The target was the bacterial small ribosomal subunit protein bS20.

Target sequence: MANIKSSKKRALLAEQRNIVNSQMRSAMRNQVKKCNTAIAASDENKETILNKTISVIDKMAQKGIIHTKTAGRKISRLQKKFNV

Starting antibody Fv: VH: DVQLQESGPSLVKPSQTLSLTCSVTGDSDSDYIWSWIRKFPGNRLEYMGFVNPDGNPNYNPSLKSRISITRDTSKNQYYLDLNSVTTEDTATYYCANYSPDYWGQGTLVTVSA VL: DIVLTQSPATLSVTPGNSVSLSCRASQSIGSNLHWYQQKSHESPRLLIKYAYNSVSGIPSRFSGSGSGTDFTLSINSVETEDFGMYFCQQSFSDNYTFGGGTKLEIK

Structure prediction before any mutation:
């Protein structure tokens, strides 16, 4: 009885974490798209948008949702585009 | 705001295990990667390793045979164990997030006979 | 390990003047280079992320530049509170490393 309840509770908590992580990944993808669009259009706010985008990507790495190497590569590519 | 506090002994004898605790408080997301960093006399900083939210660690290769970093998520505590210490392990030990941009105040640990 | 070499080891400056601190990586690390300040009896403070990304609450006189292997921290019009140690740190690999530091002191 206790093992069944504990197992069900752990499964529900794992599903909640998966939902949150998926939402964070989706939010990151949207922010990266916004950043790429702002750079391509030479938006007057592109530097502010870049800084926010870097912070979002960095937070994903800090939470282990994406690997540090992946975060660094994404950020470097955005910065390279920004400086062209 | 996130606050980090290191705790543990300030004096450890050679060949013993150095054991430190990092207590995390404040209004924050609970599932961060947490790390340990030390500063030697002479201002040299060394990144020691980290523990993922799932409990899997990653260690500095130079310490890999002696180090253990673990977590107790229910207590918001993270632990460093460094085995077989020598006087060369005398340093100020910091816990921090992964990046790191949140640092504890640091605790000086002296390894002396 | 990725070695970060900071130069000079010590930099003496009169307040009001500008300085540049160098960090060189032993291999290309893209922009995965971060700068910290540490004053006596304090924990390190993050100044610059990802080579040149500004950090909230850091005075605008601090700026960063570089990519690949050569990085620079610039301090325009040094103030008395800026004296202390400066470290670079790379996040290109999971085994983060720090440079040896540059001590900024009053001339």
């Amino acid at each position: 009885m206790a093992n069944i309840k504990s197992s069900k509770k752990r499964a529900l908590l794992a599903e909640q974490r998966n939902i949150v992580n998926s939402q964070m990944r989706s939010a990151m993808r949207n922010q990266v798209k916004k950043c790429n669009t702002a750079i391509a259009a030479s938006d007057e706010n592109k530097e502010t948008i870049l800084n926010k985008t870097i912070s979002v990507i960095d937070k994903m790495a800090q939470k282990g949702i994406i690997h540090t190497k992946t975060a660094g590569r994404k950020i470097s590519r955005l910065q390279k585009k920004f400086n062209v | 705001d996130v606050q980090l506090q290191e705790s543990g002994p300030s004096l450890v004898k050679p060949s013993q295990t150095l054991s430190l605790t990092c207590s995390v408080t404040g209004d924050s997301d609970s599932d961060y990667i947490w790390s340990w960093i030390r500063k030697f006399p002479g201002n040299r900083l060394e990144y020691m390793g980290f523990v993922n939210p799932d409990g899997n660690p990653n260690y500095n290769p130079s310490l890999k045979s002696r180090i253990s970093i673990t977590r107790d998520t229910s207590k918001n505590q993270y632990y460093l164990d460094l085995n077989s210490v020598t006087t060369e392990d005398t340093a100020t030990y910091y816990c921090a997030n992964y990046s790191p941009d949140y640092w504890g105040q640091g605790t000086l640990v002296t390894v002396s006979a | 390990d990725i070695v970060l070499t900071q130069s000079p080891a010590t930099l003496s400056v009169t307040p009001g003047n500008s300085v540049s601190l160098s960090c060189r990586a032993s291999q290309s690390i893209g922009s995965n280079l971060h700068w910290y300040q540490q004053k006596s009896h304090e924990s390190p403070r993050l100044l610059i992320k990802y080579a040149y990304n500004s950090v909230s609450g850091i005075p605008s006189r601090f700026s960063g530049s570089g990519s690949g292997t050569d990085f620079t921290l610039s301090i325009n019009s040094v103030e008395t509170e800026d004296f202390g140690m400066y470290f670079c740190q790379q996040s290109f690999s999971d085994n983060y490393t720090f440079g040896g530091g540059t001590k900024l002191e009053i001339k």

Every structure and binding outcome described here was computed, not measured.

In round 1, our model suggested that H:D29->A/H:D31->F/H:I33->P/H:D101->N severely hindered recognition, so the starting design remained the template, the best design so far. (H: and L: mark the binder's heavy and light chains, each numbered sequentially; target residues have no prefix.) In CDR-H1, H:F31 gained packing against R17, but H:A29 gave up a salt bridge to K63. Proline, which has no amide hydrogen, lost the backbone hydrogen bond between H:I33 and Q62. Either loss could have hurt.

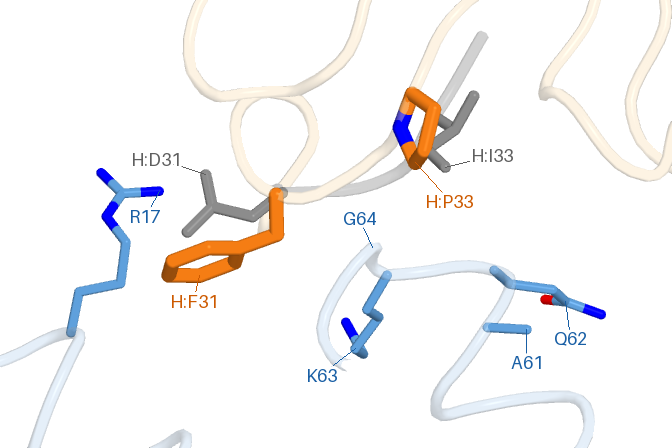
H:I33->P and H:D31->F near R17, Q62 and K63, with old side chains gray, new ones orange and target residues blue. These views use one predicted model apiece and draw its polar contacts as dashes; the description keeps to bonds found in a majority of the models.

In round 2, H:I33->V/H:Y98->D/L:G30->V likely made the binder looser than the template. H:V33 kept the backbone bond to Q62, and L:V30 only grazed the target. In CDR-H3, however, H:Y98 had rested against Q62 and T68, which the short, charged aspartate hardly reached. New light-chain contacts with T68 and K69 apparently did not compensate.

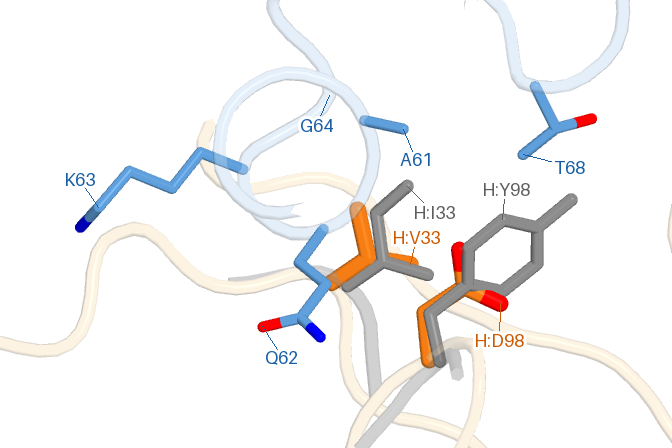
H:I33->V and H:Y98->D beside Q62, G64 and T68.

In round 3, the binder bearing H:D101->G/L:Y50->Q/L:Y52->R was predicted to fall far short of the template. In CDR-L2, L:Y50 had lain against I54, D58 and I75 and hydrogen-bonded to D58, while L:Y52 had reached Q79 and N83. The variant could not be placed reliably, so blaming the missing rings was only an inference.

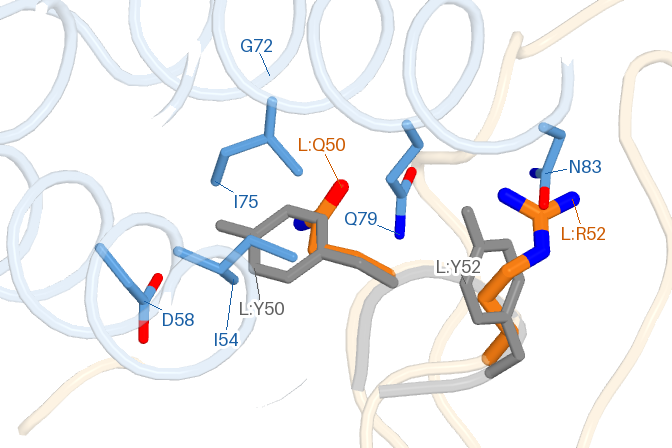
L:Y50->Q and L:Y52->R overlaid on the template's pose, near I54, D58, Q79 and N83.

In round 4, our model suggested that H:D29->E/H:I33->L/L:S91->L left recognition about the same, and the template was kept. H:E29 lost the K63 salt bridge, H:L33 preserved the backbone bond to Q62, and L:L91 found no lasting partner. A new salt bridge between L:D94 and K69 may have offset the loss.

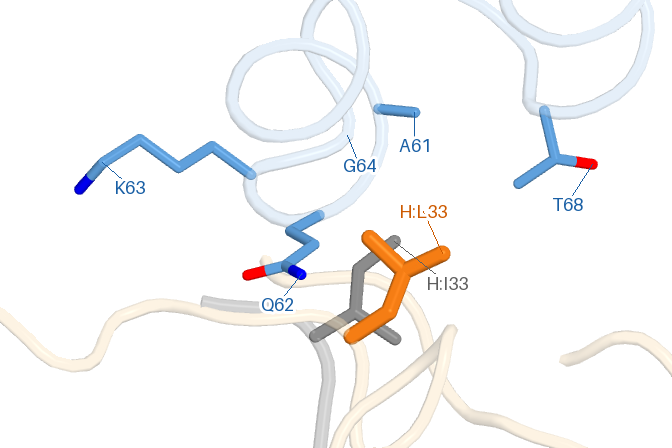
H:I33->L beside Q62, K63 and G64.

In round 5, H:P53->E/H:Y98->H/L:S31->R likely made the binder much looser. The changes replaced the tyrosine lying against Q62 and T68 and a small CDR-L1 serine bonded to S76 and Q79. No dependable arrangement emerged to show which mattered.

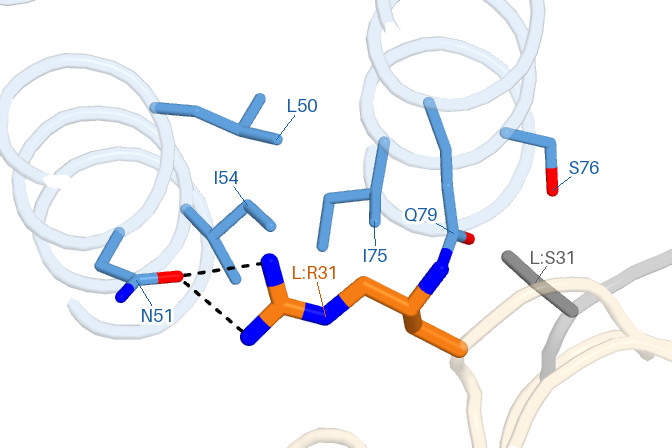
L:S31->R with I75, S76 and Q79.

In round 6, the binder bearing L:S31->Q/L:Y50->K/L:N53->A greatly underperformed the template in the prediction, and its placement was uncertain. Alanine could not reproduce the hydrogen bond from L:N53 to N51. Lysine might seem a natural partner for D58, but it lacks the broad ring that had covered the hydrophobic I54 and I75.

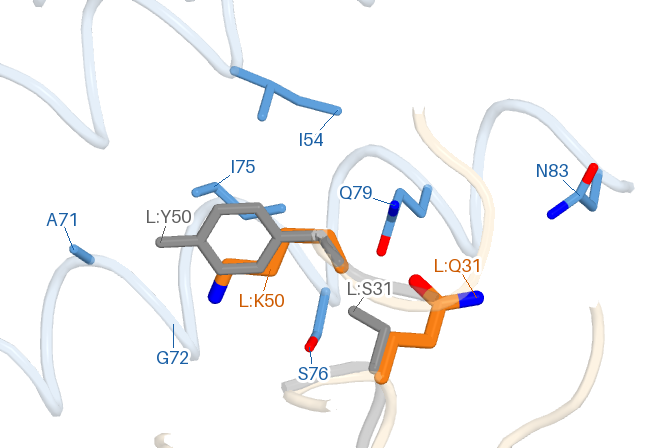
L:Y50->K and L:S31->Q overlaid on the template's pose, near I54, I75, S76 and Q79.

In round 7, our model suggested that H:D101->E/L:Y50->N/L:D94->Y strongly hindered recognition. L:D94 had hydrogen-bonded to H67, whereas H:D101 had only brushed Q62. Again a variant lacking L:Y50 had no well-defined position, though the accompanying changes left the cause open.

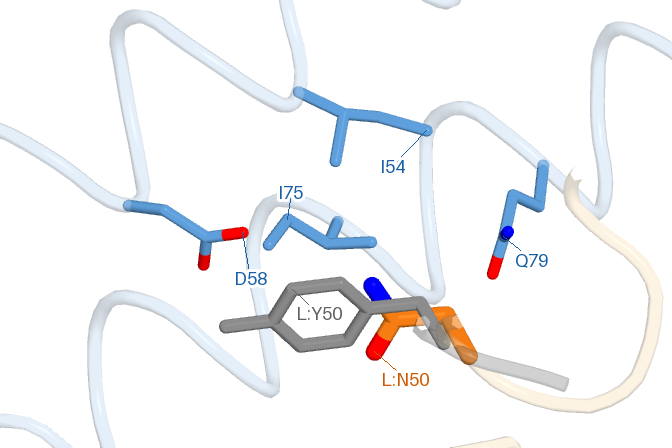
L:Y50->N with I54, D58, I75 and Q79.

In round 8, H:D101->N likely made the binder neither tighter nor looser and was not kept. Both side chains merely skimmed Q62, so this CDR-H3 charge seemed dispensable. That pointed to the CDR-H1 changes as the probable trouble in round 1.

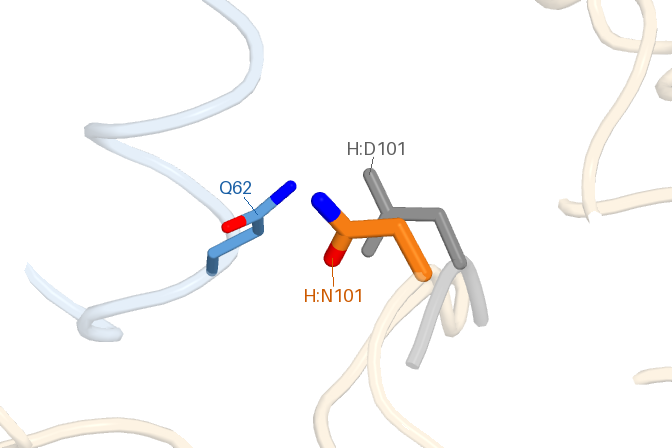
H:D101->N beside Q62.

In round 9, the binder bearing H:S99->T was predicted to perform like the template, which stayed. Serine had hydrogen-bonded to D58 and Q62. Threonine, also a hydroxyl residue, kept only the Q62 bond, suggesting that this link to D58 was expendable.

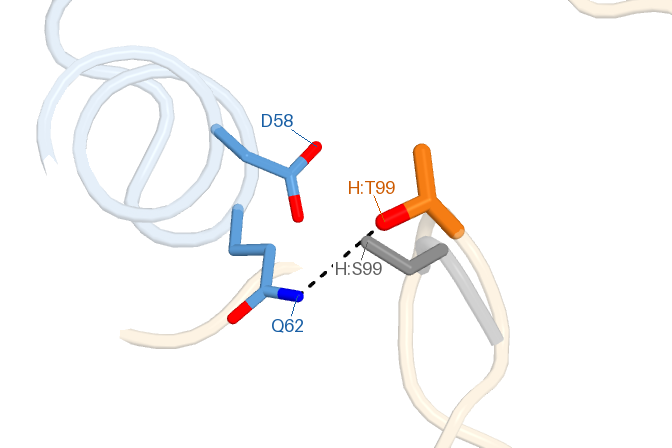
H:S99->T with D58 and Q62.

In round 10, our model suggested that L:Y50->L alone sharply hindered recognition. The variant had no reliable docking position. Leucine is hydrophobic but offers neither a flat ring for I54 and I75 nor a hydroxyl for D58, so hydrophobicity by itself appeared insufficient.

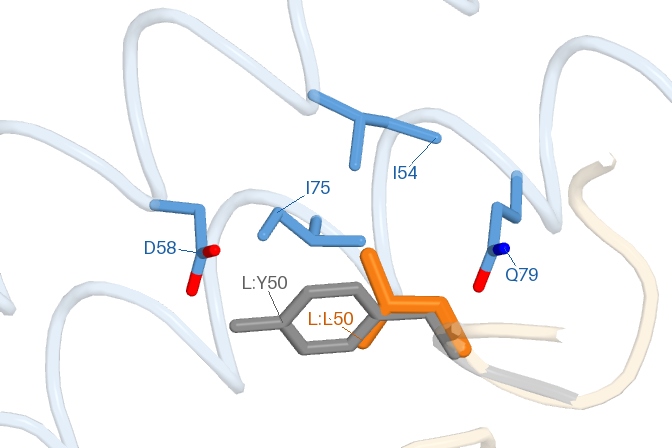
L:Y50->L overlaid on the template's pose, near I54, D58, I75 and Q79.

In round 11, H:P53->R likely left binding about as tight as before and was set aside. The CDR-H2 proline had scarcely met K63. Arginine reached N21 with a hydrogen bond but brought its positive charge near R17, and the effects may have cancelled.

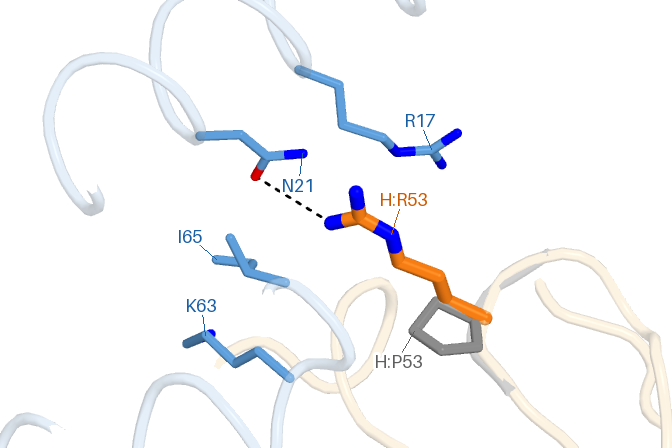
H:P53->R near R17, N21 and K63.

In round 12, the binder bearing L:D94->L matched the template in the prediction and was not adopted. This CDR-L3 position traded its hydrogen bond to H67 for packing on the same residue. Extra light-chain contacts with S55, K69 and Q79 brought no evident benefit.

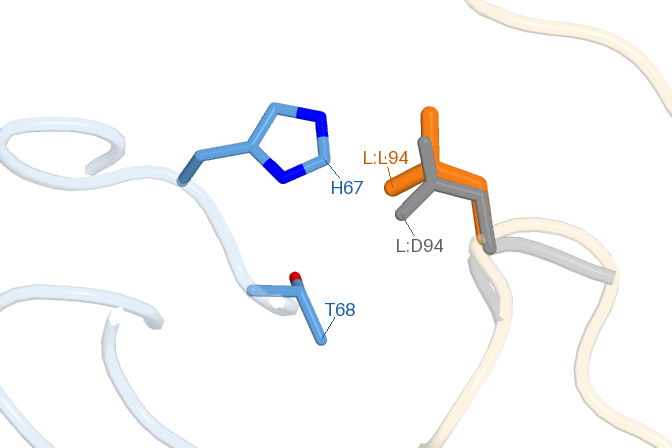
L:D94->L beside H67 and T68.

In round 13, our model suggested that L:G30->E enhanced recognition, and the variant became the template. Glycine, having no side chain, had made little contact with the helical residue S76. Glutamate reached from CDR-L1 to lie against it and form a hydrogen bond, which plausibly explained the gain.

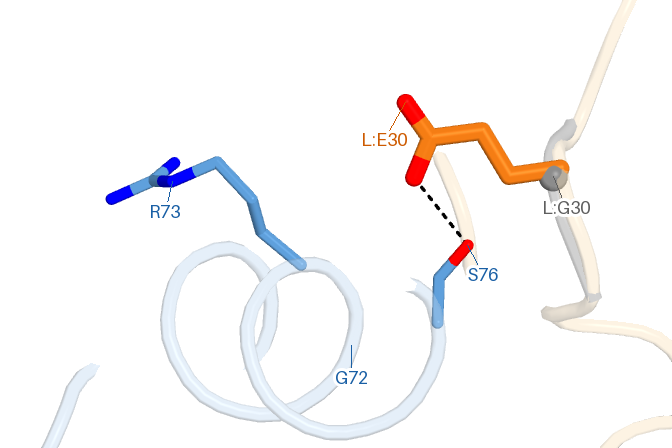
L:G30->E near G72, R73 and S76.

In round 14, H:Y98->L/L:N32->S/L:Y52->S likely made the binder tighter than the new template, and all three changes were carried forward. H:Y98 had contacted A61, Q62 and T68. Leucine concentrated on Q62, and the backbones of both H:L98 and H:S99 gained hydrogen bonds to it.

Meanwhile, the smaller serines largely gave up contacts with G72, Q79 and N83, L:E30 let go of S76, and L:N53 lost its bond to N51. A closer fit around Q62 may have outweighed these losses, but no change was tested alone.

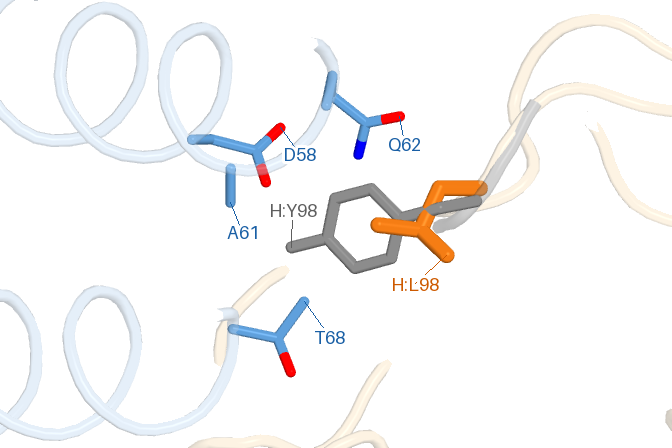
H:Y98->L among D58, A61, Q62 and T68.

In round 15, the binder bearing L:K49->H/L:N53->F/L:F92->W/L:D94->L was predicted to trail the template badly. L:F53 spread over target residues L50, I54 and Q79, L:W92 met K69, and L:L94 made little contact. However, the framework residue L:K49 had formed a salt bridge with D58, which the shorter, mostly neutral histidine lost. A salt bridge from H:D31 to R17 and a hydrogen bond from H:S99 to Q62 also vanished. Added packing apparently could not replace these polar links.

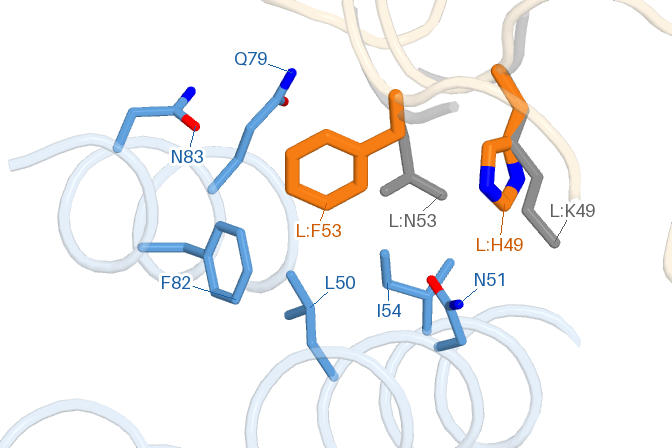
L:N53->F and L:K49->H near target residues L50, I54 and Q79, with the template overlaid on the new pose.

In round 16, our model suggested that L:Y50->A/L:S54->K/L:F92->W/L:Y96->W greatly hindered recognition. No trustworthy complex emerged. Given round 10, stripping the L:Y50 ring from D58 and I75 was the leading suspect, although replacing L:Y96, which had hydrogen-bonded to T68, may have contributed.

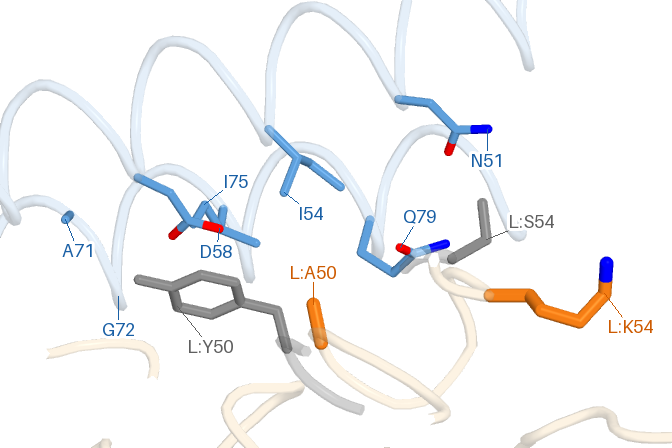
L:Y50->A and L:S54->K with N51, I54, D58 and I75.

In round 17, L:N53->L/L:S54->R/L:F92->W/L:Y96->F likely made the binder tighter, and the variant became the template. L:L53 extended its packing from I54 to N51. Where L:F92 had only grazed K69, the larger tryptophan lay along K69, G72 and R73, a helical surface where glycine leaves room for a ring. L:F96 exchanged a hydrogen bond to T68 for packing, L:R54 made no persistent contact, and L:E30 regained S76. Broader packing probably helped, though the credit belonged to the set.

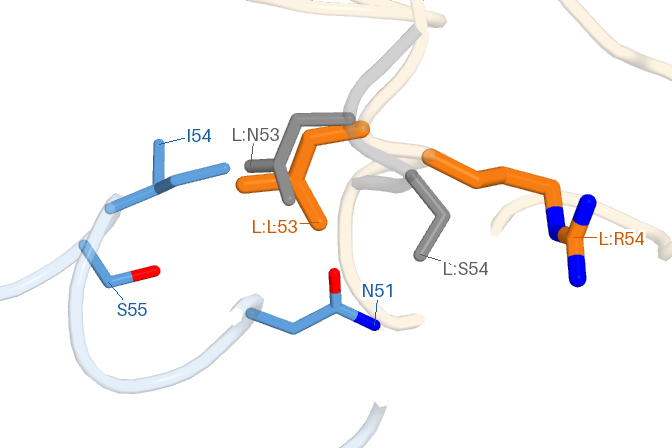
L:N53->L and L:S54->R near N51, I54 and S55.

The best design combined the changes of rounds 13, 14 and 17 and was predicted to bind far better than the start.

Final design: VH: DVQLQESGPSLVKPSQTLSLTCSVTGDSDSDYIWSWIRKFPGNRLEYMGFVNPDGNPNYNPSLKSRISITRDTSKNQYYLDLNSVTTEDTATYYCANLSPDYWGQGTLVTVSA VL: DIVLTQSPATLSVTPGNSVSLSCRASQSIESSLHWYQQKSHESPRLLIKYASLRVSGIPSRFSGSGSGTDFTLSINSVETEDFGMYFCQQSWSDNFTFGGGTKLEIK

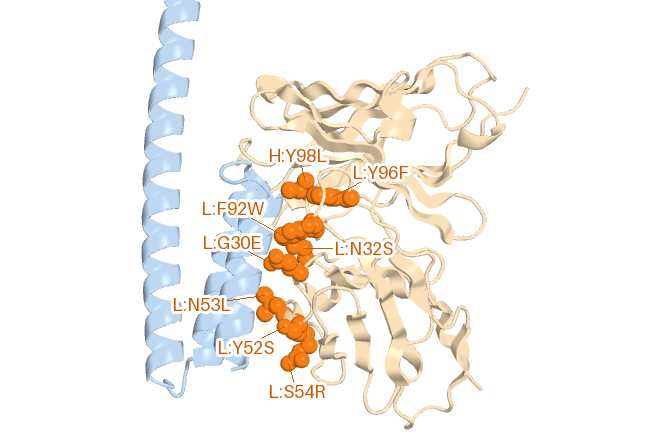
The final complex, with the target pale blue, the binder pale orange and side chains that differ from the start as orange spheres.

The predictions favored, above all, a tyrosine at L:50, with its ring against I54 and I75 and a hydrogen bond to D58, alongside the L:K49 salt bridge to the same aspartate. They also favored surrounding Q62 with backbone hydrogen bonds from H:I33, H:L98 and H:S99, and reaching S76 with glutamate at L:30. Hydrophobic side chains at L:53, L:92 and L:96 were favored as part of a group, while H:53, H:101 and L:94 each tolerated a different chemistry without gain.

The clearest thing to avoid was replacing L:Y50, since every variant that did so fared far worse. On weaker evidence, from combined changes, the predictions also disfavored proline at H:33, aspartate at H:98 and losing the lysine at L:49.